# Reshaping a minibinder for an oomycete RxLR effector candidate

Our target is an RxLR effector candidate protein from Oomycota.

Here is its sequence: MAARISCWWLQPWQKLDLEWQEGCNRGQQQLAKASDSVQKTTYLTGDHWGSLAECGQLKCRATSRLWELAHRCCNRLQSEVDKLAEIYVRMRRLLLDDVANTLGGKQLMLLEVLAMYEHELVAKSLIASDIFECARHETMTVYLASWQMQPHIDRQRIEELVMLIQNDQHYRTRQSPK

And here is the 68-residue minibinder we start from: MSYIEKPDEKIKKRMEEFVKKGKETSERYEKLAKERNSDGLSEEEREELQKAMNKLGEEFLDWFTSPQ

Structure prediction before any mutation:
Amino acid sequence: MAARISCWWLQPWQKLDLEWQEGCNRGQQQLAKASDSVQKTTYLTGDHWGSLAECGQLKCRATSRLWELAHRCCNRLQSEVDKLAEIYVRMRRLLLDDVANTLGGKQLMLLEVLAMYEHELVAKSLIASDIFECARHETMTVYLASWQMQPHIDRQRIEELVMLIQNDQHYRTRQSPK
Amino acid sequence: MSYIEKPDEKIKKRMEEFVKKGKETSERYEKLAKERNSDGLSEEEREELQKAMNKLGEEFLDWFTSPQ
């Protein structure tokens, strides 16, 4: 009974983290497509196309299609960021509303985990909102790398914190049965 | 970060491929244009060459603007 209580939240947490990673992967695909479309607009010079560039407004039509595609990818990216925000709310609810009630003073470990995801969510939100305004190739490369790396989420530290929380729950449970 | 360098290198290499394809397509377009302007063609033959030129431009546009 007591050991089951200390492990009950781990599977729901892992499910939420999996949903987070899946959302991040889908967002990465949209960000890459948007970046590709925006960067292609810088290569729409007559030098690359020769006389083909003078063919029937081809340059103008290509530019319009690339911006339309980038716009659609950015809308989908924003939708994925919104889904990540919903996942974060569910993570917060699980840890602060449910798990915190079973801890004997280790609530700061939960806040440390949540802060990692909150900071990463803010970073991803800024990338999604800024992609057109600062969409030079160097900025886009940083956005792509930052999105993939998730620099605000320290996976090793999360594993340590999860283990410490589990140990605290086990220790408290063993001391409870008088 | 090594990932920053890798994405930039991939993007640059892919853009070089787009430039190469543009040059190849432009060369094909110029060949068709020279043939279309040559002497001795019927109006029907000139129209078919113009259709081929337009198709080449549309195919390149579709390829260049498609997601990779």

Every structure and every verdict on binding here comes from computation, not from experiment.

## 1. I to F at position 11

We begin in the binder's first helix with I to F at position 11, and predicted affinity is about the same. Isoleucine rests against the target's Q39. Phenylalanine keeps that contact and also reaches target H137, which picks up a hydrogen bond from binder D8. So added contacts need not add up to a better design. The starting sequence remains our parent, the best design so far and the one we build on.

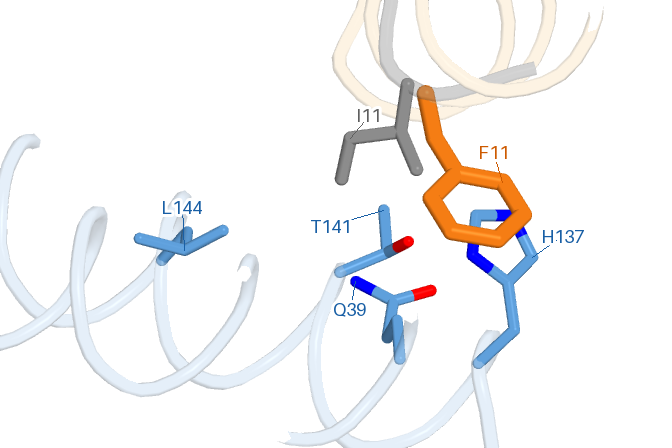
I to F at position 11, with the old side chain in gray, the new one in orange, and target residues Q39, H137, T141 and L144 in blue. The close-ups each come from a single predicted structure, whose polar contacts are dashed; a bond that most other predictions lack is treated as absent in the text.

## 2. F to L at position 60

Over in the second helix, F to L at position 60 is predicted to diminish binding. The phenylalanine lies against the target's W49 and L52, whereas leucine finds no lasting partner. The binder shifts, and despite new contacts elsewhere, its T25 and Y29 let go of target L52 and its S26 loses a hydrogen bond to the backbone of target W49. The large ring probably helps seat both helices on this hydrophobic patch. We keep F60.

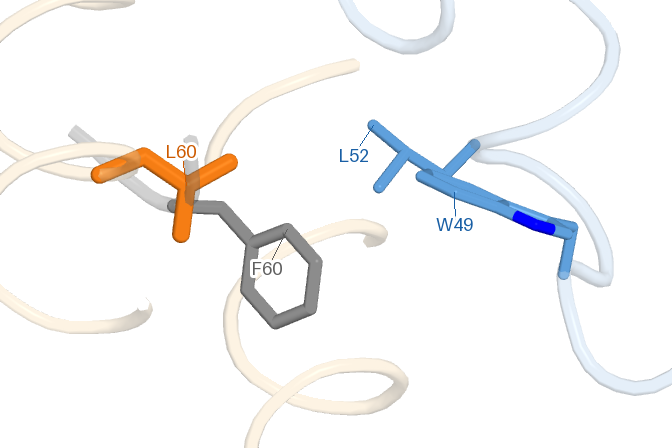
F to L at position 60, beside the target's W49 and L52.

## 3. S to F at position 26

Next is S to F at position 26, and this design ranks far worse. In the parent, this small first-helix serine hydrogen-bonds to the backbone of target W49. Phenylalanine has no hydroxyl to offer and needs much more room. Either could matter, but the binder can no longer be placed reliably, so we have no new contacts to check. The serine stays.

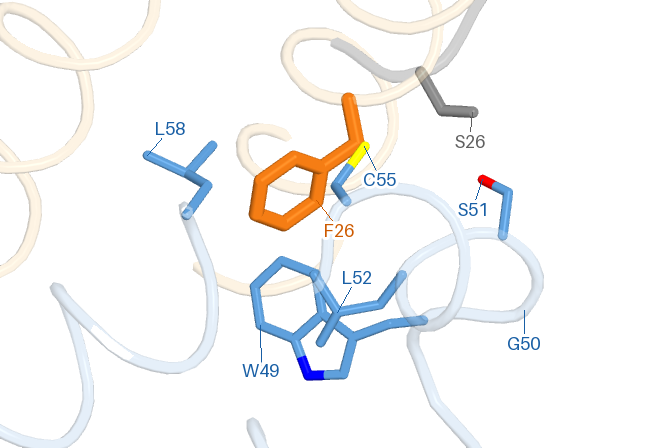
S to F at position 26, with target residues W49, G50, S51, L52, C55 and L58.

## 4. Y to F at position 3

With Y to F at position 3, the ranking hardly moves. We are near the start of the first helix, and neither ring holds a steady contact with the target, so the hydroxyl appears dispensable. Binder D8 and I11 both gain contact with target H137, to no evident benefit. We stay with the parent.

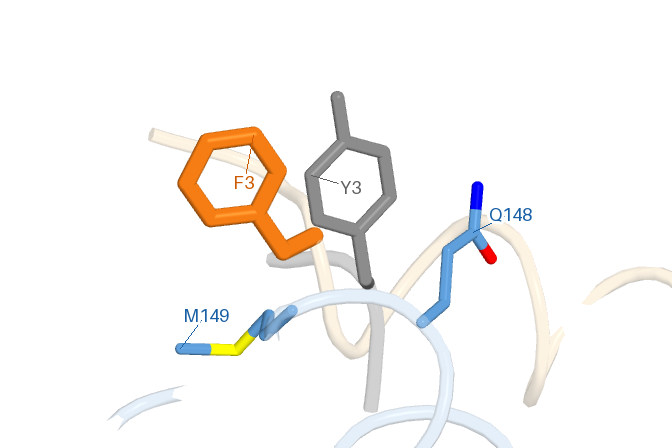
Y to F at position 3, shown with the target's Q148 and M149.

## 5. T to D at position 65

Now take T to D at position 65, which leaves predicted affinity essentially unchanged. At the end of the second helix, threonine nestles against the target's A62, R65 and L66. Aspartate trades that packing for a salt bridge to R65. Other contacts rearrange too: binder P7 and I11 reach target L144, for example, while binder F64 loses its backbone hydrogen bond to target K40. The gains and losses may simply cancel, and we retain threonine.

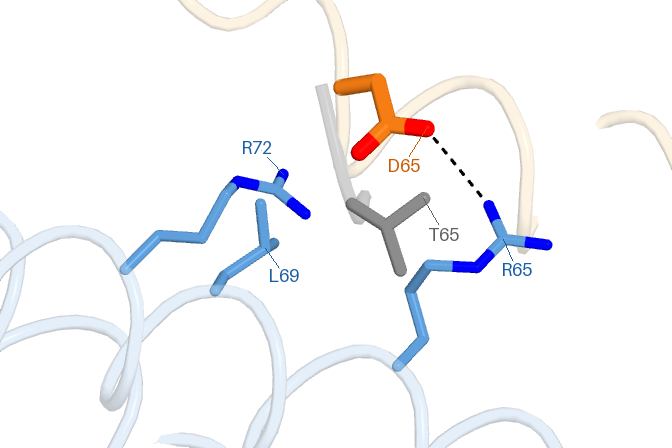
T to D at position 65, with the old binder overlaid on the new pose and target residues R65, L69 and R72 drawn.

## 6. Y to T at position 3

The design with Y to T at position 3 ranks level with the parent. The small threonine, like the tyrosine, has no stable partner on the target, and a new contact between binder P7 and target L144 makes no visible difference. In this parent, even the ring seems optional. The substitution is not carried forward.

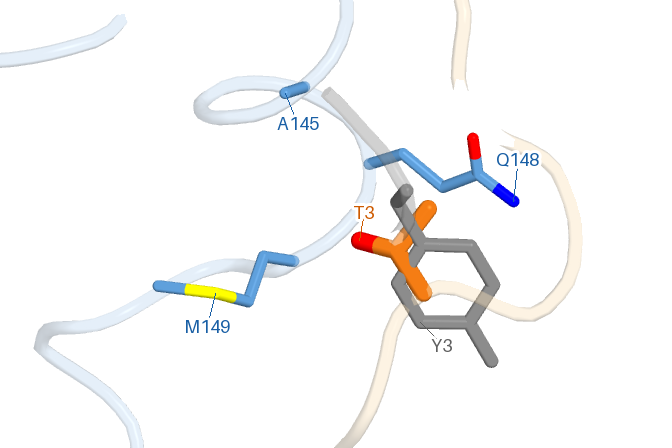
Y to T at position 3, alongside the target's A145, Q148 and M149.

## 7. L to W at position 61

What about L to W at position 61? Predicted affinity is lower. From the second helix, leucine fits among the target's L58, R61, A62 and R65, where the arginines can offer the greasy stems of their side chains. Tryptophan is hydrophobic too, but plausibly too bulky for that space. This remains an inference, since the design yields no trustworthy bound arrangement. We keep leucine.

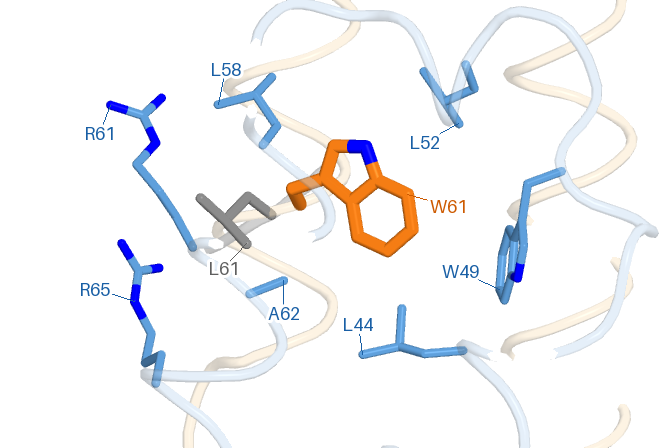
L to W at position 61, among target residues including W49, L58, R61, A62 and R65.

## 8. Y to P at position 3

Making the substitution Y to P at position 3 has little effect on predicted binding. Neither residue engages the target consistently. Proline usually disrupts the middle of a helix but is often accepted in the first turn, which may be why it passes here. Our parent is still the starting sequence.

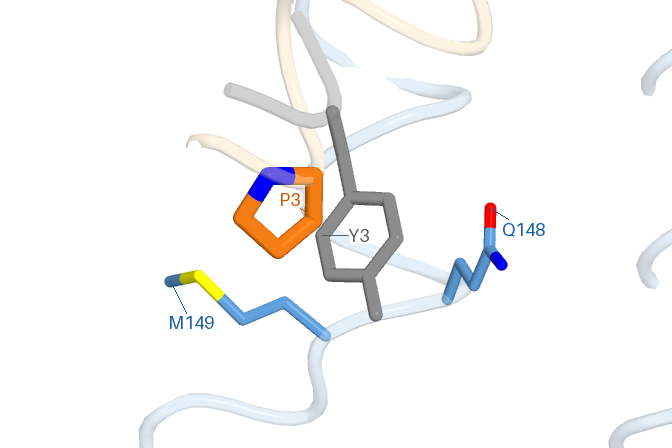
Y to P at position 3, with the target's Q148 and M149 in view.

## 9. T to K at position 25

Further along the first helix, T to K at position 25 is predicted to boost binding greatly. Threonine sits against the target's L52, while lysine only grazes it, and no new salt bridge appears. The contacts do not explain this gain. Lysine does favor a helix more than the beta-branched threonine does, so it might steady the binder, but that is conjecture. The design with K25 becomes our parent.

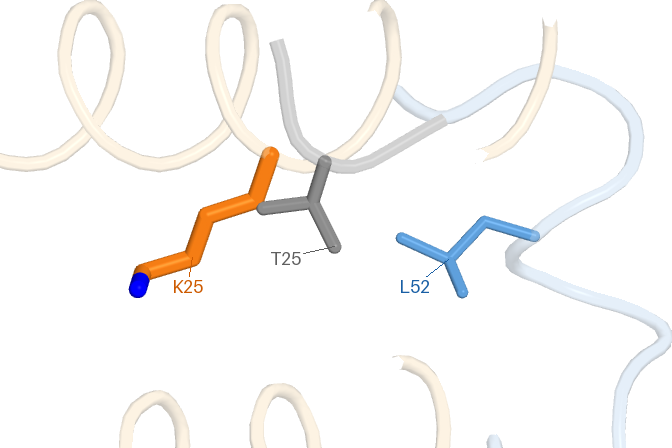
T to K at position 25, next to the target's L52.

## 10. M to R at position 15

On that new parent we make M to R at position 15, and predicted affinity is far lower. This first-helix methionine lies across the target's Q39 and Y43. Arginine still touches Y43 and adds hydrogen bonds to target Q39 and H137, which looks attractive on paper. But tucking a charge into an interface means stripping water from it, and those bonds may not repay the cost. Methionine stays.

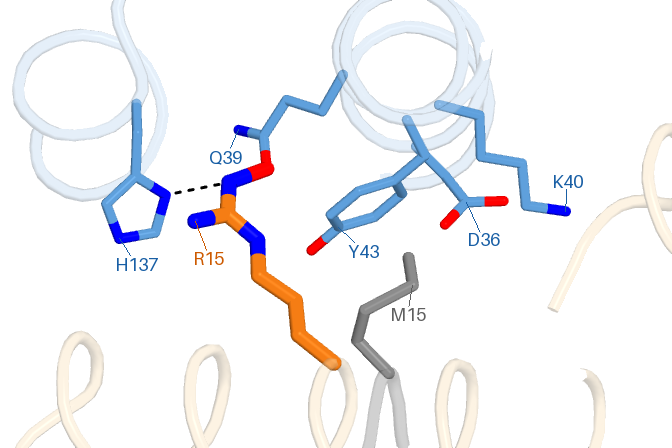
M to R at position 15, with target residues D36, Q39, K40, Y43 and H137.

## 11. V to Y at position 19

One helical turn along, V to Y at position 19 ranks worse. Valine contacts the target's Y43. Tyrosine extends to target H48 and W49 as well, and hydrogen-bonds to H48, but binder M15 loses its contact with target Q39. Perhaps the larger ring disturbs its neighbor's fit. We hold on to valine.

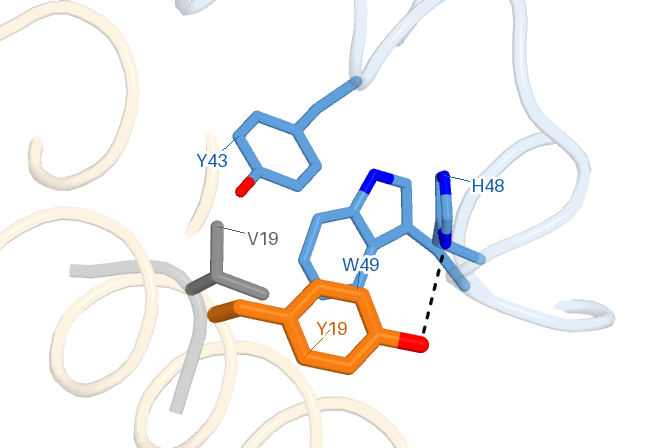
V to Y at position 19, beside the target's Y43, H48 and W49.

## 12. P to V at position 7

With P to V at position 7, predicted affinity is higher. The proline, early in the first helix, has no regular contact with the target. Valine settles against target T141 and A145, and binder Y3 now reaches A145 too. A likely reading is that this end of the helix gains a foothold on those small side chains, possibly helped by restoring the backbone NH that proline lacks. The parent now carries both V7 and K25.

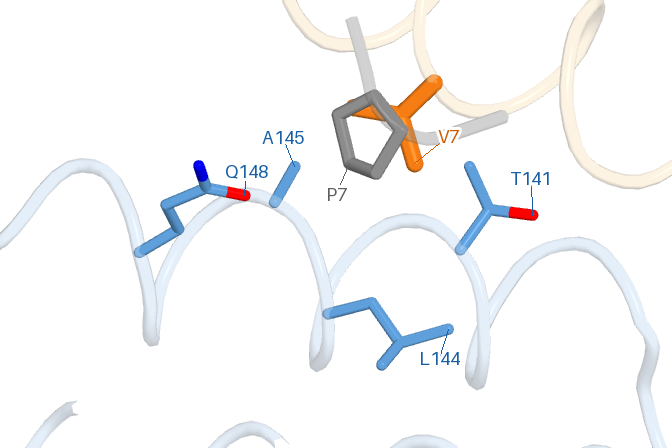
P to V at position 7, with target residues T141, L144, A145 and Q148.

## 13. E to R at position 30

Here is a charge reversal, E to R at position 30, and it ranks about even with the parent. From the first helix, glutamate hydrogen-bonds to both the backbone and the side chain of target S51. Arginine keeps neither bond and finds no steady replacement. Those bonds seem to be worth little, perhaps because water serves equally well. We continue with E30.

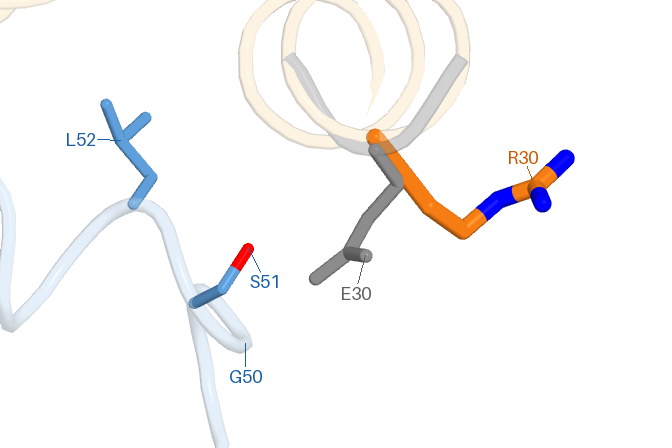
E to R at position 30, shown with the target's G50, S51 and L52.

## 14. V to Y at position 7

The substitution V to Y at position 7 is predicted to leave binding much as it is. Valine touches the target's T141 and A145, while tyrosine leans on L144 and A145 and hydrogen-bonds to target Q28. Two quite different side chains do comparably well, suggesting that what counts is reaching this patch, or simply not being proline. Valine remains in the parent.

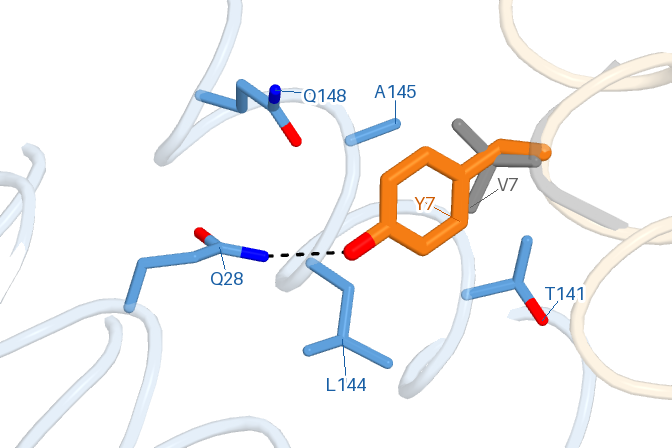
V to Y at position 7, among target residues Q28, T141, L144, A145 and Q148.

## 15. R to E at position 14

For R to E at position 14, predicted affinity holds roughly steady. The first-helix arginine forms a salt bridge with target D36, and glutamate gives that up. Meanwhile binder I11 meets target H137, and binder Q68 meets D36. Either the bridge contributes little or these contacts make up for it. The parent keeps R14.

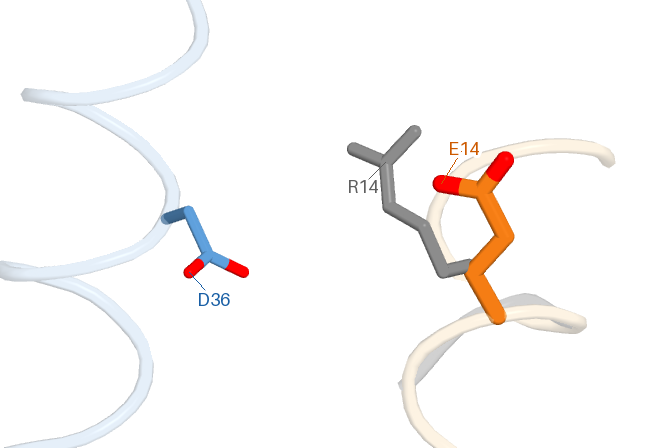
R to E at position 14, with the target's D36.

## What this target wants from a binder

Our best design combines T to K at position 25 with P to V at position 7, and it ranks far better than the start.

Here is its sequence: MSYIEKVDEKIKKRMEEFVKKGKEKSERYEKLAKERNSDGLSEEEREELQKAMNKLGEEFLDWFTSPQ

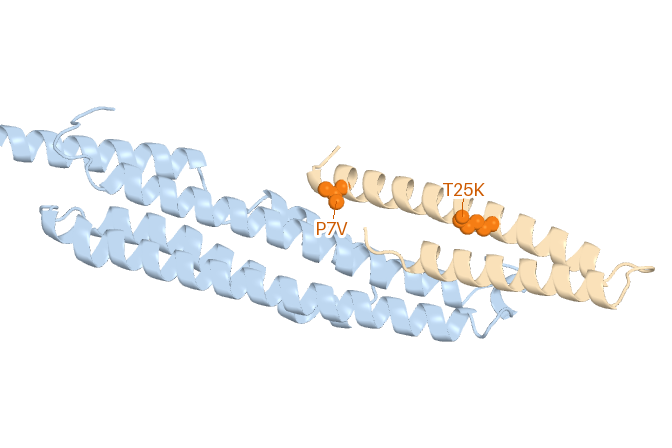
The whole final complex, with the target in pale blue, the binder in pale orange, and the changed side chains, V7 and K25, as orange spheres.

The predictions favor a closely fitted hydrophobic center. On the binder's second helix, that means an aromatic F60 against target W49 and L52, and a moderately sized L61 against target L58 and A62. Binder F64 also sits in this center, though it is never varied. On the first helix, they favor uncharged M15 and compact V19 against target Y43, and a small S26 that can hydrogen-bond to the backbone of target W49.

They also prefer lysine to threonine at binder position 25, for reasons the contacts leave open, and valine or tyrosine to proline at position 7, near target A145. Binder positions 3, 11, 14, 30 and 65 tolerate the substitutions tried, although position 3 is varied only before Y3 joins the interface.

What the predictions advise against is shrinking the binder's F60, putting large rings at positions 19, 26 or 61, and placing arginine at position 15. Against this target, they appear to reward a side chain that fits its spot over one that merely touches more.